# Mutating a nanobody against the ribonuclease P protein component

The target was the ribonuclease P protein component from Cytophagales.

Target sequence: MSQTFKKYERLCHKKVIESLFDRGNPLNKSFAVYPIRVIYQKTEKEQLAPKVLFSVSKRSFKKAVDRNLLKRRLREAYRLHKSLVSNPQLNIVFLYTPRVETSYQEIEKAMVSILQRIQ

Starting nanobody, numbered sequentially along the chain: QVQLVESGGGLVQAGGSLRLSCAASGFTSDFFVMAWYRQAPGKQRELVAAIILGDDPIYADFVKGRFTISRGNAKNTVYLQMNSLSVEDTAVYYCATIAFDGGDSFKHYWGQGTQVTVSS

Predicted structure:
Amino acid sequence: MSQTFKKYERLCHKKVIESLFDRGNPLNKSFAVYPIRVIYQKTEKEQLAPKVLFSVSKRSFKKAVDRNLLKRRLREAYRLHKSLVSNPQLNIVFLYTPRVETSYQEIEKAMVSILQRIQ
Amino acid sequence: QVQLVESGGGLVQAGGSLRLSCAASGFTSDFFVMAWYRQAPGKQRELVAAIILGDDPIYADFVKGRFTISRGNAKNTVYLQMNSLSVEDTAVYYCATIAFDGGDSFKHYWGQGTQVTVSS
Repeated sequence: MSQTFKKYERLCHKKVIESLFDRGNPLNKSFAVYPIRVIYQKTEKEQLAPKVLFSVSKRSFKKAVDRNLLKRRLREAYRLHKSLVSNPQLNIVFLYTPRVETSYQEIEKAMVSILQRIQ
Repeated sequence: QVQLVESGGGLVQAGGSLRLSCAASGFTSDFFVMAWYRQAPGKQRELVAAIILGDDPIYADFVKGRFTISRGNAKNTVYLQMNSLSVEDTAVYYCATIAFDGGDSFKHYWGQGTQVTVSS
């Protein structure tokens, strides 16, 4: 099991959470494109690329294998289309909202739409 | 309207344990994170632990496996189990969440805090 992958993921999630709880930042924004809700904010801290977090609810999907499949689909859709986001000074949370599985094609279509809107 | 109420703080000897609780009311289906923060005298408020929509918990590095965040059987309760406490854990502990207002924005909610004091 790669230590580098686990460490990187943990650092990303912590920093994203901390930025979202910054009380003085009214720039936090949210919208939904089924099956994804996005939460994002601009950050003044210098970074080379957006920091991103992908979340699938345990209340909606009790089996870890199901949550990991959906997270992987979200990550892959983002990876393939992240160049649509030109501003690296963003912290972004992608939430999978339905209680049923959706196809990769539906997730990818929503991701592209989301990334085109948050530029 | 969302309210967060912490409980379970108090005085404990070093090496001891406490279990903090956060009861949330007025919760909608749009909350996505529950977090514990702490603030020691003269220091900035800092993240202790968080749960995001049922994802695996996230902990600050200083936790070092001593604390566990979990959701209760009650729909709107979150716990922080704190073991192996040291004097450096003395702080006011806050429960926090973010809830959506139905538009392009969301609001932060914080509880009043509960004091944890660790004596040697």

Every structure and binding outcome described here was computed rather than measured.

## 1. G54I+F106E

The mutant G54I+F106E was a far poorer predicted binder than the starting nanobody, which remained the template. Binder Gly54, in CDR2, had only grazed target Val56, Lys58 and Arg67, while Phe106, in CDR3, had rested on target Asn28 and Ile39. The mutant could not be placed reliably on the target. A charge beside hydrophobic Ile39 may have been costly, but a branched residue replacing flexible glycine could also have contributed.

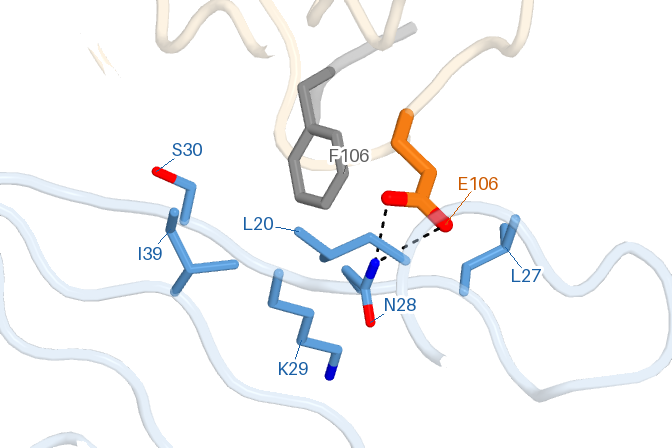
F106E near target Asn28 and Ile39, with the old side chain gray, the new one orange and target residues blue. In every panel, a dashed line is a polar contact in that particular model; some don't hold up in repeat predictions, and the text doesn't count them.

## 2. F100R+D104S

Predicted binding was essentially unchanged by F100R+D104S, and the template was kept. In CDR3, Phe100 had lain against target Ser30, Arg37, Ile39 and Leu95; Arg100 merely brought a like charge near Arg37. Binder Ser104 lost the backbone hydrogen bond that Asp104 had made with target Ser30. Binder Phe32 gained contact with target Val93, but the contacts did not readily explain why these losses were tolerated.

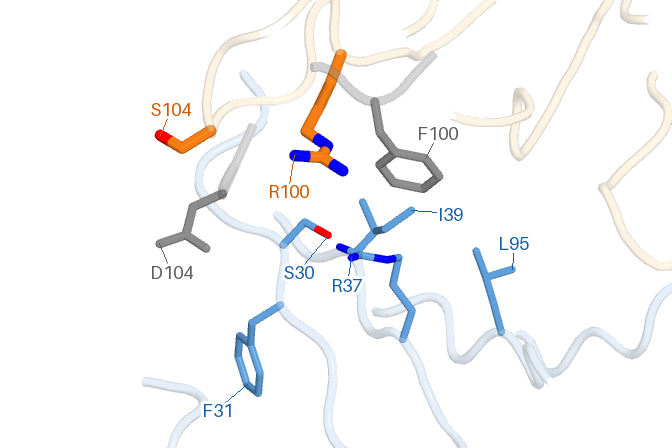
F100R+D104S beside target Ser30, Arg37, Ile39 and Leu95.

## 3. V33G+A50P

V33G+A50P was predicted to weaken binding and was discarded. Binder Val33, in CDR1, had touched target Phe21, and Ala50, in CDR2, had touched target Ile17 on the same helix. No dependable model of the mutant complex emerged. Glycine removes a hydrophobic side chain and proline can distort a strand, so either might have disrupted the surface holding that helix.

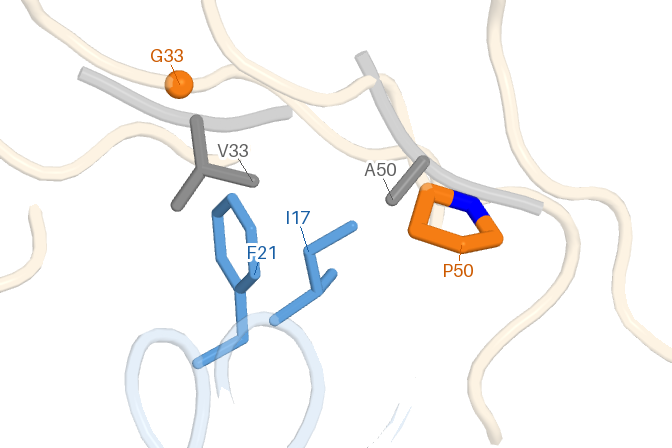
V33G+A50P opposite target Ile17 and Phe21.

## 4. F32V+A96S

F32V+A96S gave a poorer predicted binder and was not retained. In CDR1, Phe32 had spanned target Ile39 and Leu95, whereas the shorter valine reached only Ile39. In CDR3, Ser96 met target Phe21 as alanine had, but binder Trp110 lost contact with that ring. Reduced hydrophobic coverage and a hydroxyl in nonpolar surroundings were both plausible causes.

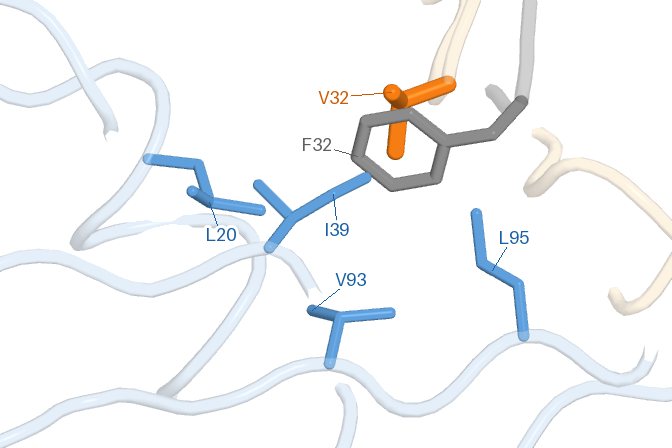
F32V near target Ile39 and Leu95.

## 5. G54R+G103N

Together, G54R+G103N were predicted to weaken binding, so the template stood. Both binder glycines had made only glancing contacts, Gly54 around target Lys58 and Gly103, in CDR3, with target Arg37. The mutant's position on the target was uncertain. Its arginine may have been repelled by target Lys58 and Arg59, or CDR3 may have needed glycine's flexibility.

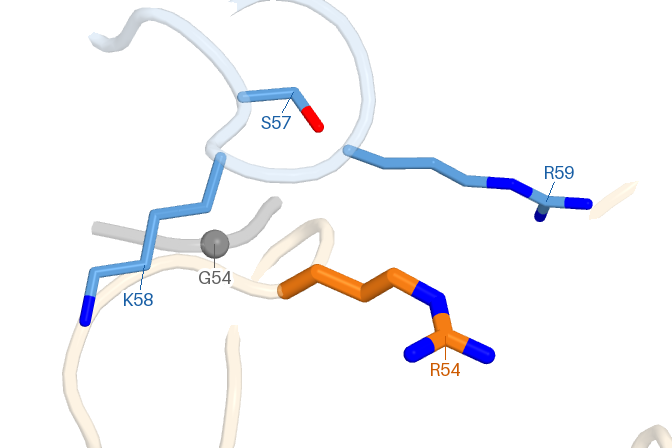
G54R beside target Ser57, Lys58 and Arg59.

## 6. I58M+S105Y

I58M+S105Y made little difference to predicted binding and was not adopted. In CDR2, Met58 kept isoleucine's contacts with target Lys14 and Ile17 but lost His13, which binder Ile52 picked up. In CDR3, Tyr105 reached target Asn28 and Lys29, where serine had had no stable partner. The additional contact brought no net advantage.

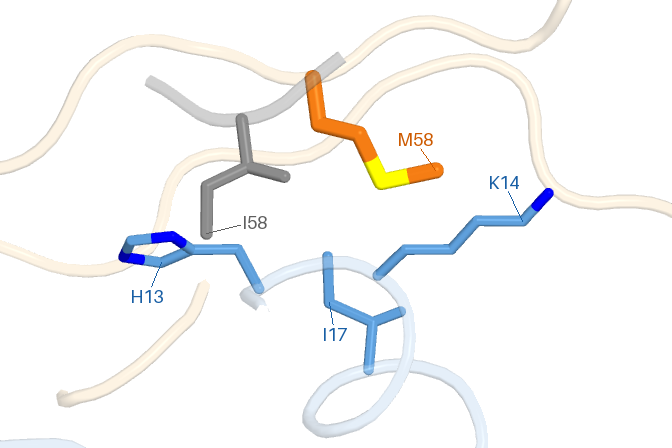
I58M against target His13, Lys14 and Ile17.

## 7. F100W+H108N

The mutant F100W+H108N was a comparable predicted binder, leaving the template in place. Binder Trp100 kept only target Arg37 among phenylalanine's partners. In CDR3, Asn108 reproduced both histidine's hydrogen bond to the backbone of target Leu20 and its contact with Phe21, consistent with an amide standing in for an imidazole donor.

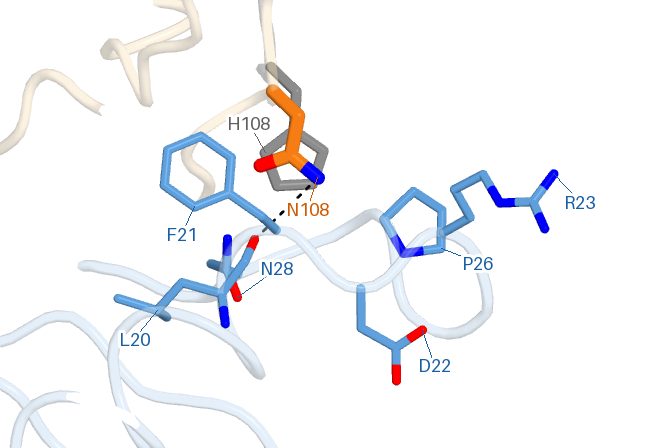
H108N near target Leu20 and Phe21.

## 8. I58V+T97V

With I58V+T97V, predicted binding stayed about level, and neither mutation was kept. Binder Val58, although smaller than isoleucine, still covered target His13, Lys14 and Ile17. Position 97 in CDR3 only brushed target Phe21 as either threonine or valine, which suggested little to gain from making it nonpolar.

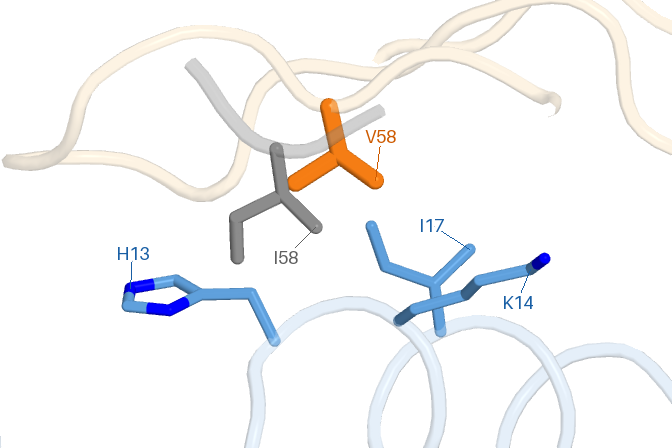
I58V against target His13, Lys14 and Ile17.

## 9. I98L+H108A

I98L+H108A was a better predicted binder and became the template. In CDR3, Leu98 retained isoleucine's contacts with target Leu20 and Phe21. Binder Ala108 still touched Phe21 but gave up the hydrogen bond to Leu20. Elsewhere, binder Phe106 gained backbone hydrogen bonding to target Asn28, while binder Phe32 lost target Ile39 and Leu95. The new side chains may have let CDR3 settle more favorably, though neither could be credited alone.

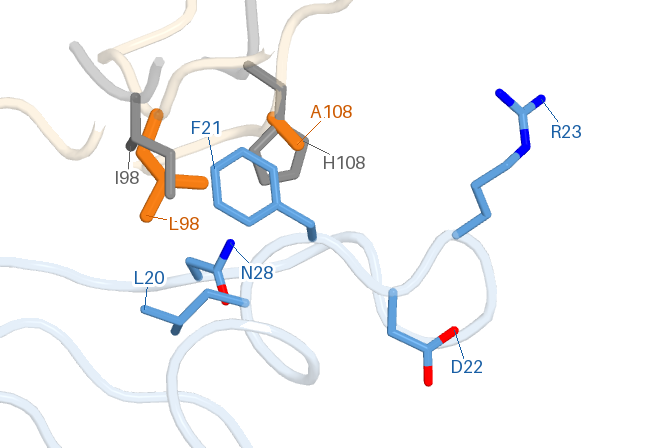
I98L+H108A around target Leu20, Phe21 and Asn28.

## 10. G54E+F106A

G54E+F106A was predicted to strengthen binding, and both mutations were carried forward. Where binder Gly54 had scarcely reached target Lys58, Glu54 lay against target Arg59 and formed a salt bridge with it. Binder Ala106 lost the ring's packing against target Asn28, Ser30 and Ile39 but preserved the backbone hydrogen bonds to Asn28. Binder Phe32 also regained target Leu95. An acidic residue plausibly suited this basic loop, and the ring at 106 appeared dispensable.

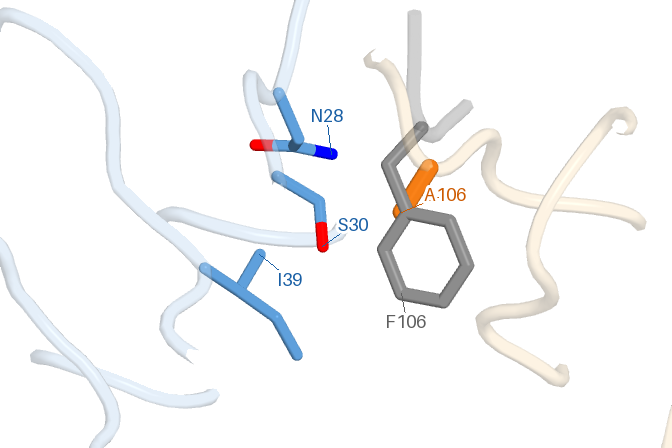
F106A beside target Asn28, Ser30 and Ile39.

## 11. F32Y+E54L

No clear change in predicted binding followed F32Y+E54L, so the template was retained. Binder Tyr32 kept target Ile39 and Leu95 and added packing and a hydrogen bond with Arg37. Binder Leu54 still leaned on target Arg59 but could not form the salt bridge. Nearby in CDR2, Asp55 gained hydrogen bonds to the target while Ile52 and Leu53 lost theirs, so gains and losses may have cancelled.

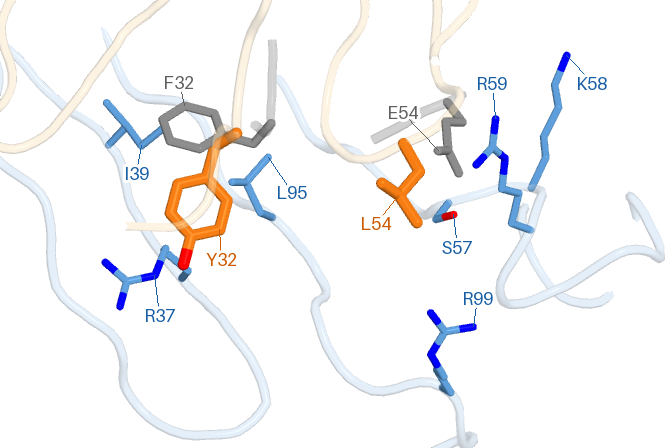
F32Y+E54L with target Arg37, Ile39, Arg59 and Leu95.

## 12. V33I+F100W

V33I+F100W produced a better predicted binder, which became the template. Binder Ile33 met target Phe21, as valine had, while binder Trp100 kept target Arg37 and relinquished Ser30 and Ile39. Isoleucine may have filled the space beside Phe21 more fully, and an indole can stack well against arginine. However, F100W had brought no net gain in mutant 7, and neither comparison isolated it.

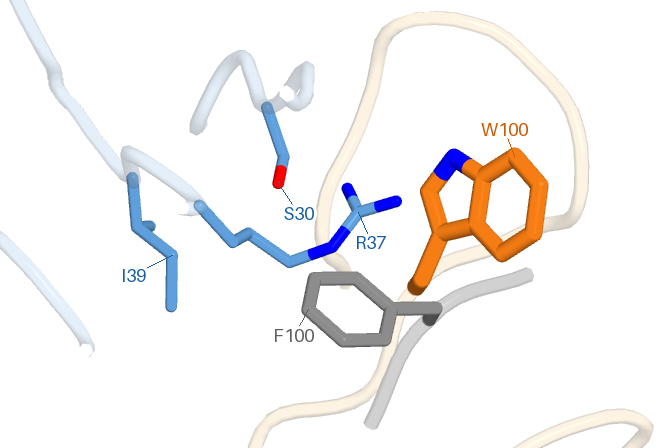
F100W near target Ser30, Arg37 and Ile39.

## 13. I52Q+D55W

I52Q+D55W was predicted to weaken binding greatly and was rejected. In CDR2, Ile52 had nestled among target Ile17, Leu53 and Ser55, whereas polar glutamine found no lasting contact. Binder Trp55 kept a hydrogen bond to target Ser55 and reached target His13 and Leu53, but lost aspartate's salt bridge to Lys71. The new aromatic contacts apparently could not offset losing both a hydrophobic anchor and a charge pair.

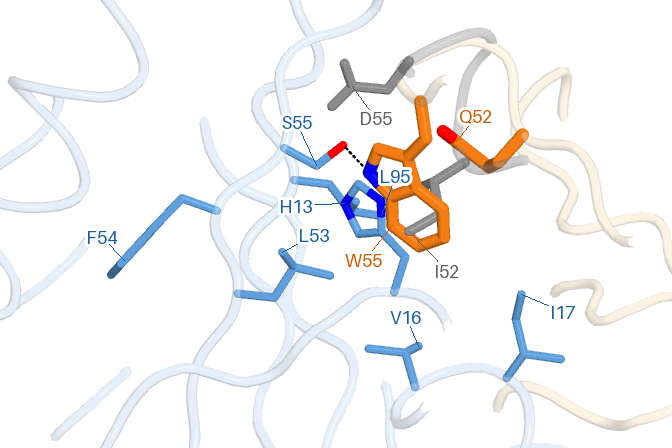
I52Q+D55W among target His13, Ile17, Leu53 and Ser55.

## 14. S105Y+K107R

As a predicted binder, S105Y+K107R roughly matched the template and did not replace it. In CDR3, Tyr105 turned serine's faint contacts into packing against target Leu27 and Lys29. Binder Arg107 just reached Leu27, where lysine had made no consistent contact. As in mutant 6, tyrosine at this edge seemed to offer little.

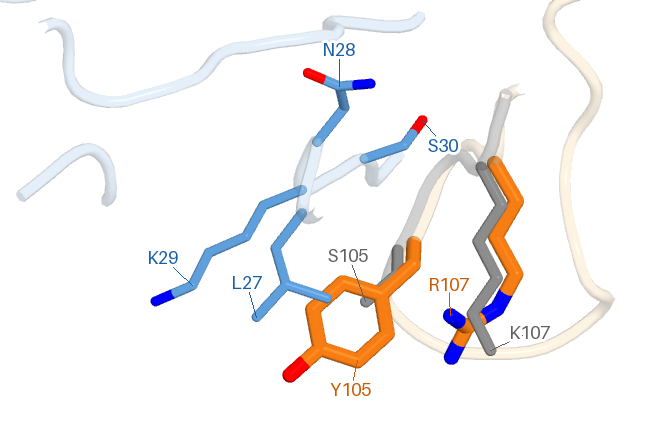
S105Y+K107R beside target Leu27 and Lys29.

## 15. E54G+A106P

The mutant E54G+A106P was a far poorer predicted binder and was set aside. Binder Gly54 lost glutamate's contact with target Arg59. Binder Pro106 touched target Asn28 but lacked alanine's backbone hydrogen bond to it, and the backbone bond from binder Asp104 to target Ser30 also disappeared. Proline has no amide hydrogen and may have disrupted this pairing, despite a new hydrogen bond from binder Ser105 to Asn28. Its effect could not be separated from that of E54G.

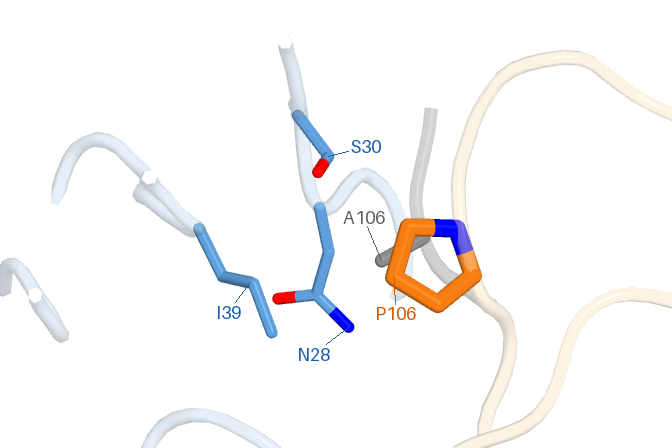
A106P beside target Asn28, Ser30 and Ile39.

## 16. L53S+D56W

Binding was predicted to weaken with L53S+D56W, and the template stayed. In CDR2, Ser53 remained against target Ser57 and hydrogen-bonded to Ser55 and the Lys58 backbone, but lost leucine's contact with target Leu95 and its backbone bond to Ser57. Binder Trp56 found no stable partner, whereas Asp56 had formed a salt bridge with target Lys58. The new hydrogen bonds seemed insufficient compensation.

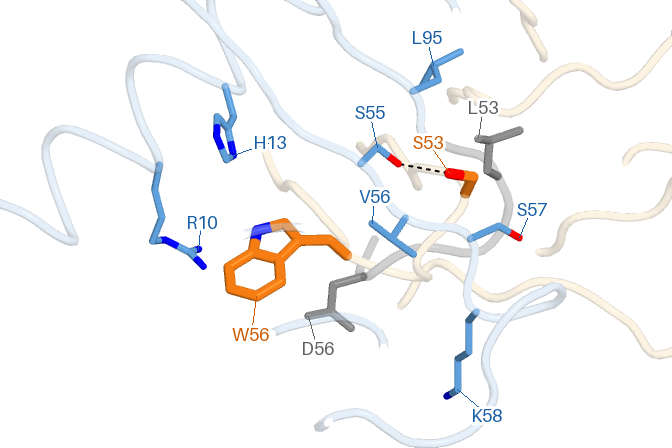
L53S+D56W near target Ser55, Ser57, Lys58 and Leu95.

## 17. E54G+I58F

E54G+I58F yielded a poorer predicted binder and was dropped. Binder Gly54 again lost target Arg59. Binder Phe58 kept target Lys14 and Ile17 but exchanged His13 for Arg10, and binder Ile52 lost target Ser55. Both mutants containing E54G had fared badly, suggesting that a side chain there helped, although the bulky ring at 58 could also have been responsible here.

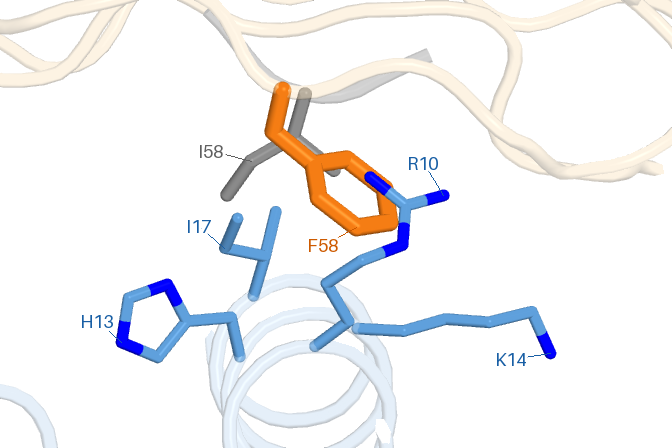
I58F among target Arg10, His13, Lys14 and Ile17.

## The final design and what the target favored

The best design was mutant 12, carrying V33I+G54E+I98L+F100W+F106A+H108A. It was a far better predicted binder than the starting nanobody, and its interface was modelled with confidence.

Final sequence: QVQLVESGGGLVQAGGSLRLSCAASGFTSDFFIMAWYRQAPGKQRELVAAIILEDDPIYADFVKGRFTISRGNAKNTVYLQMNSLSVEDTAVYYCATLAWDGGDSAKAYWGQGTQVTVSS

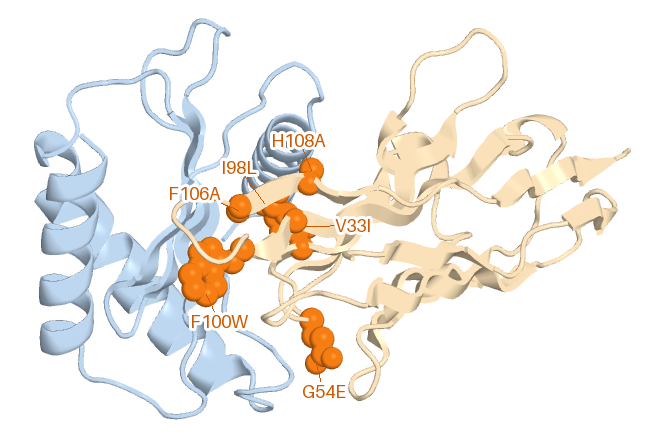
The final complex, with the target pale blue, the binder pale orange and side chains that differ from the start as orange spheres.

Because mutations came in pairs, preferences at single positions remained inferences. The predictions favored a largely hydrophobic cradle for target Phe21, built from binder Ile33, Ala35, Tyr37, Ala96, Leu98, Ala108 and Trp110. Binder Ala50, Ile52 and a medium-sized nonpolar residue at 58 covered target Ile17. On the target's strands, they favored an aromatic residue at binder position 32 and leucine at 53 against Leu95, with binder Trp100 accommodated beside Arg37.

They also favored acidic CDR2 residues facing the target's basic ones: Asp55 with Lys71, Asp56 with Lys58 and Glu54 against Arg59, although leucine at 54 was tolerated alongside F32Y. In CDR3, alanine at 106 sufficed for backbone pairing with target Asn28.

The changes to avoid were those found in poorer predicted binders: smaller or more polar residues at binder positions 32, 33, 52, 53 and 96; tryptophan replacing Asp55 or Asp56; proline at 50 or 106; glutamate at 106; and arginine or a return to glycine at 54.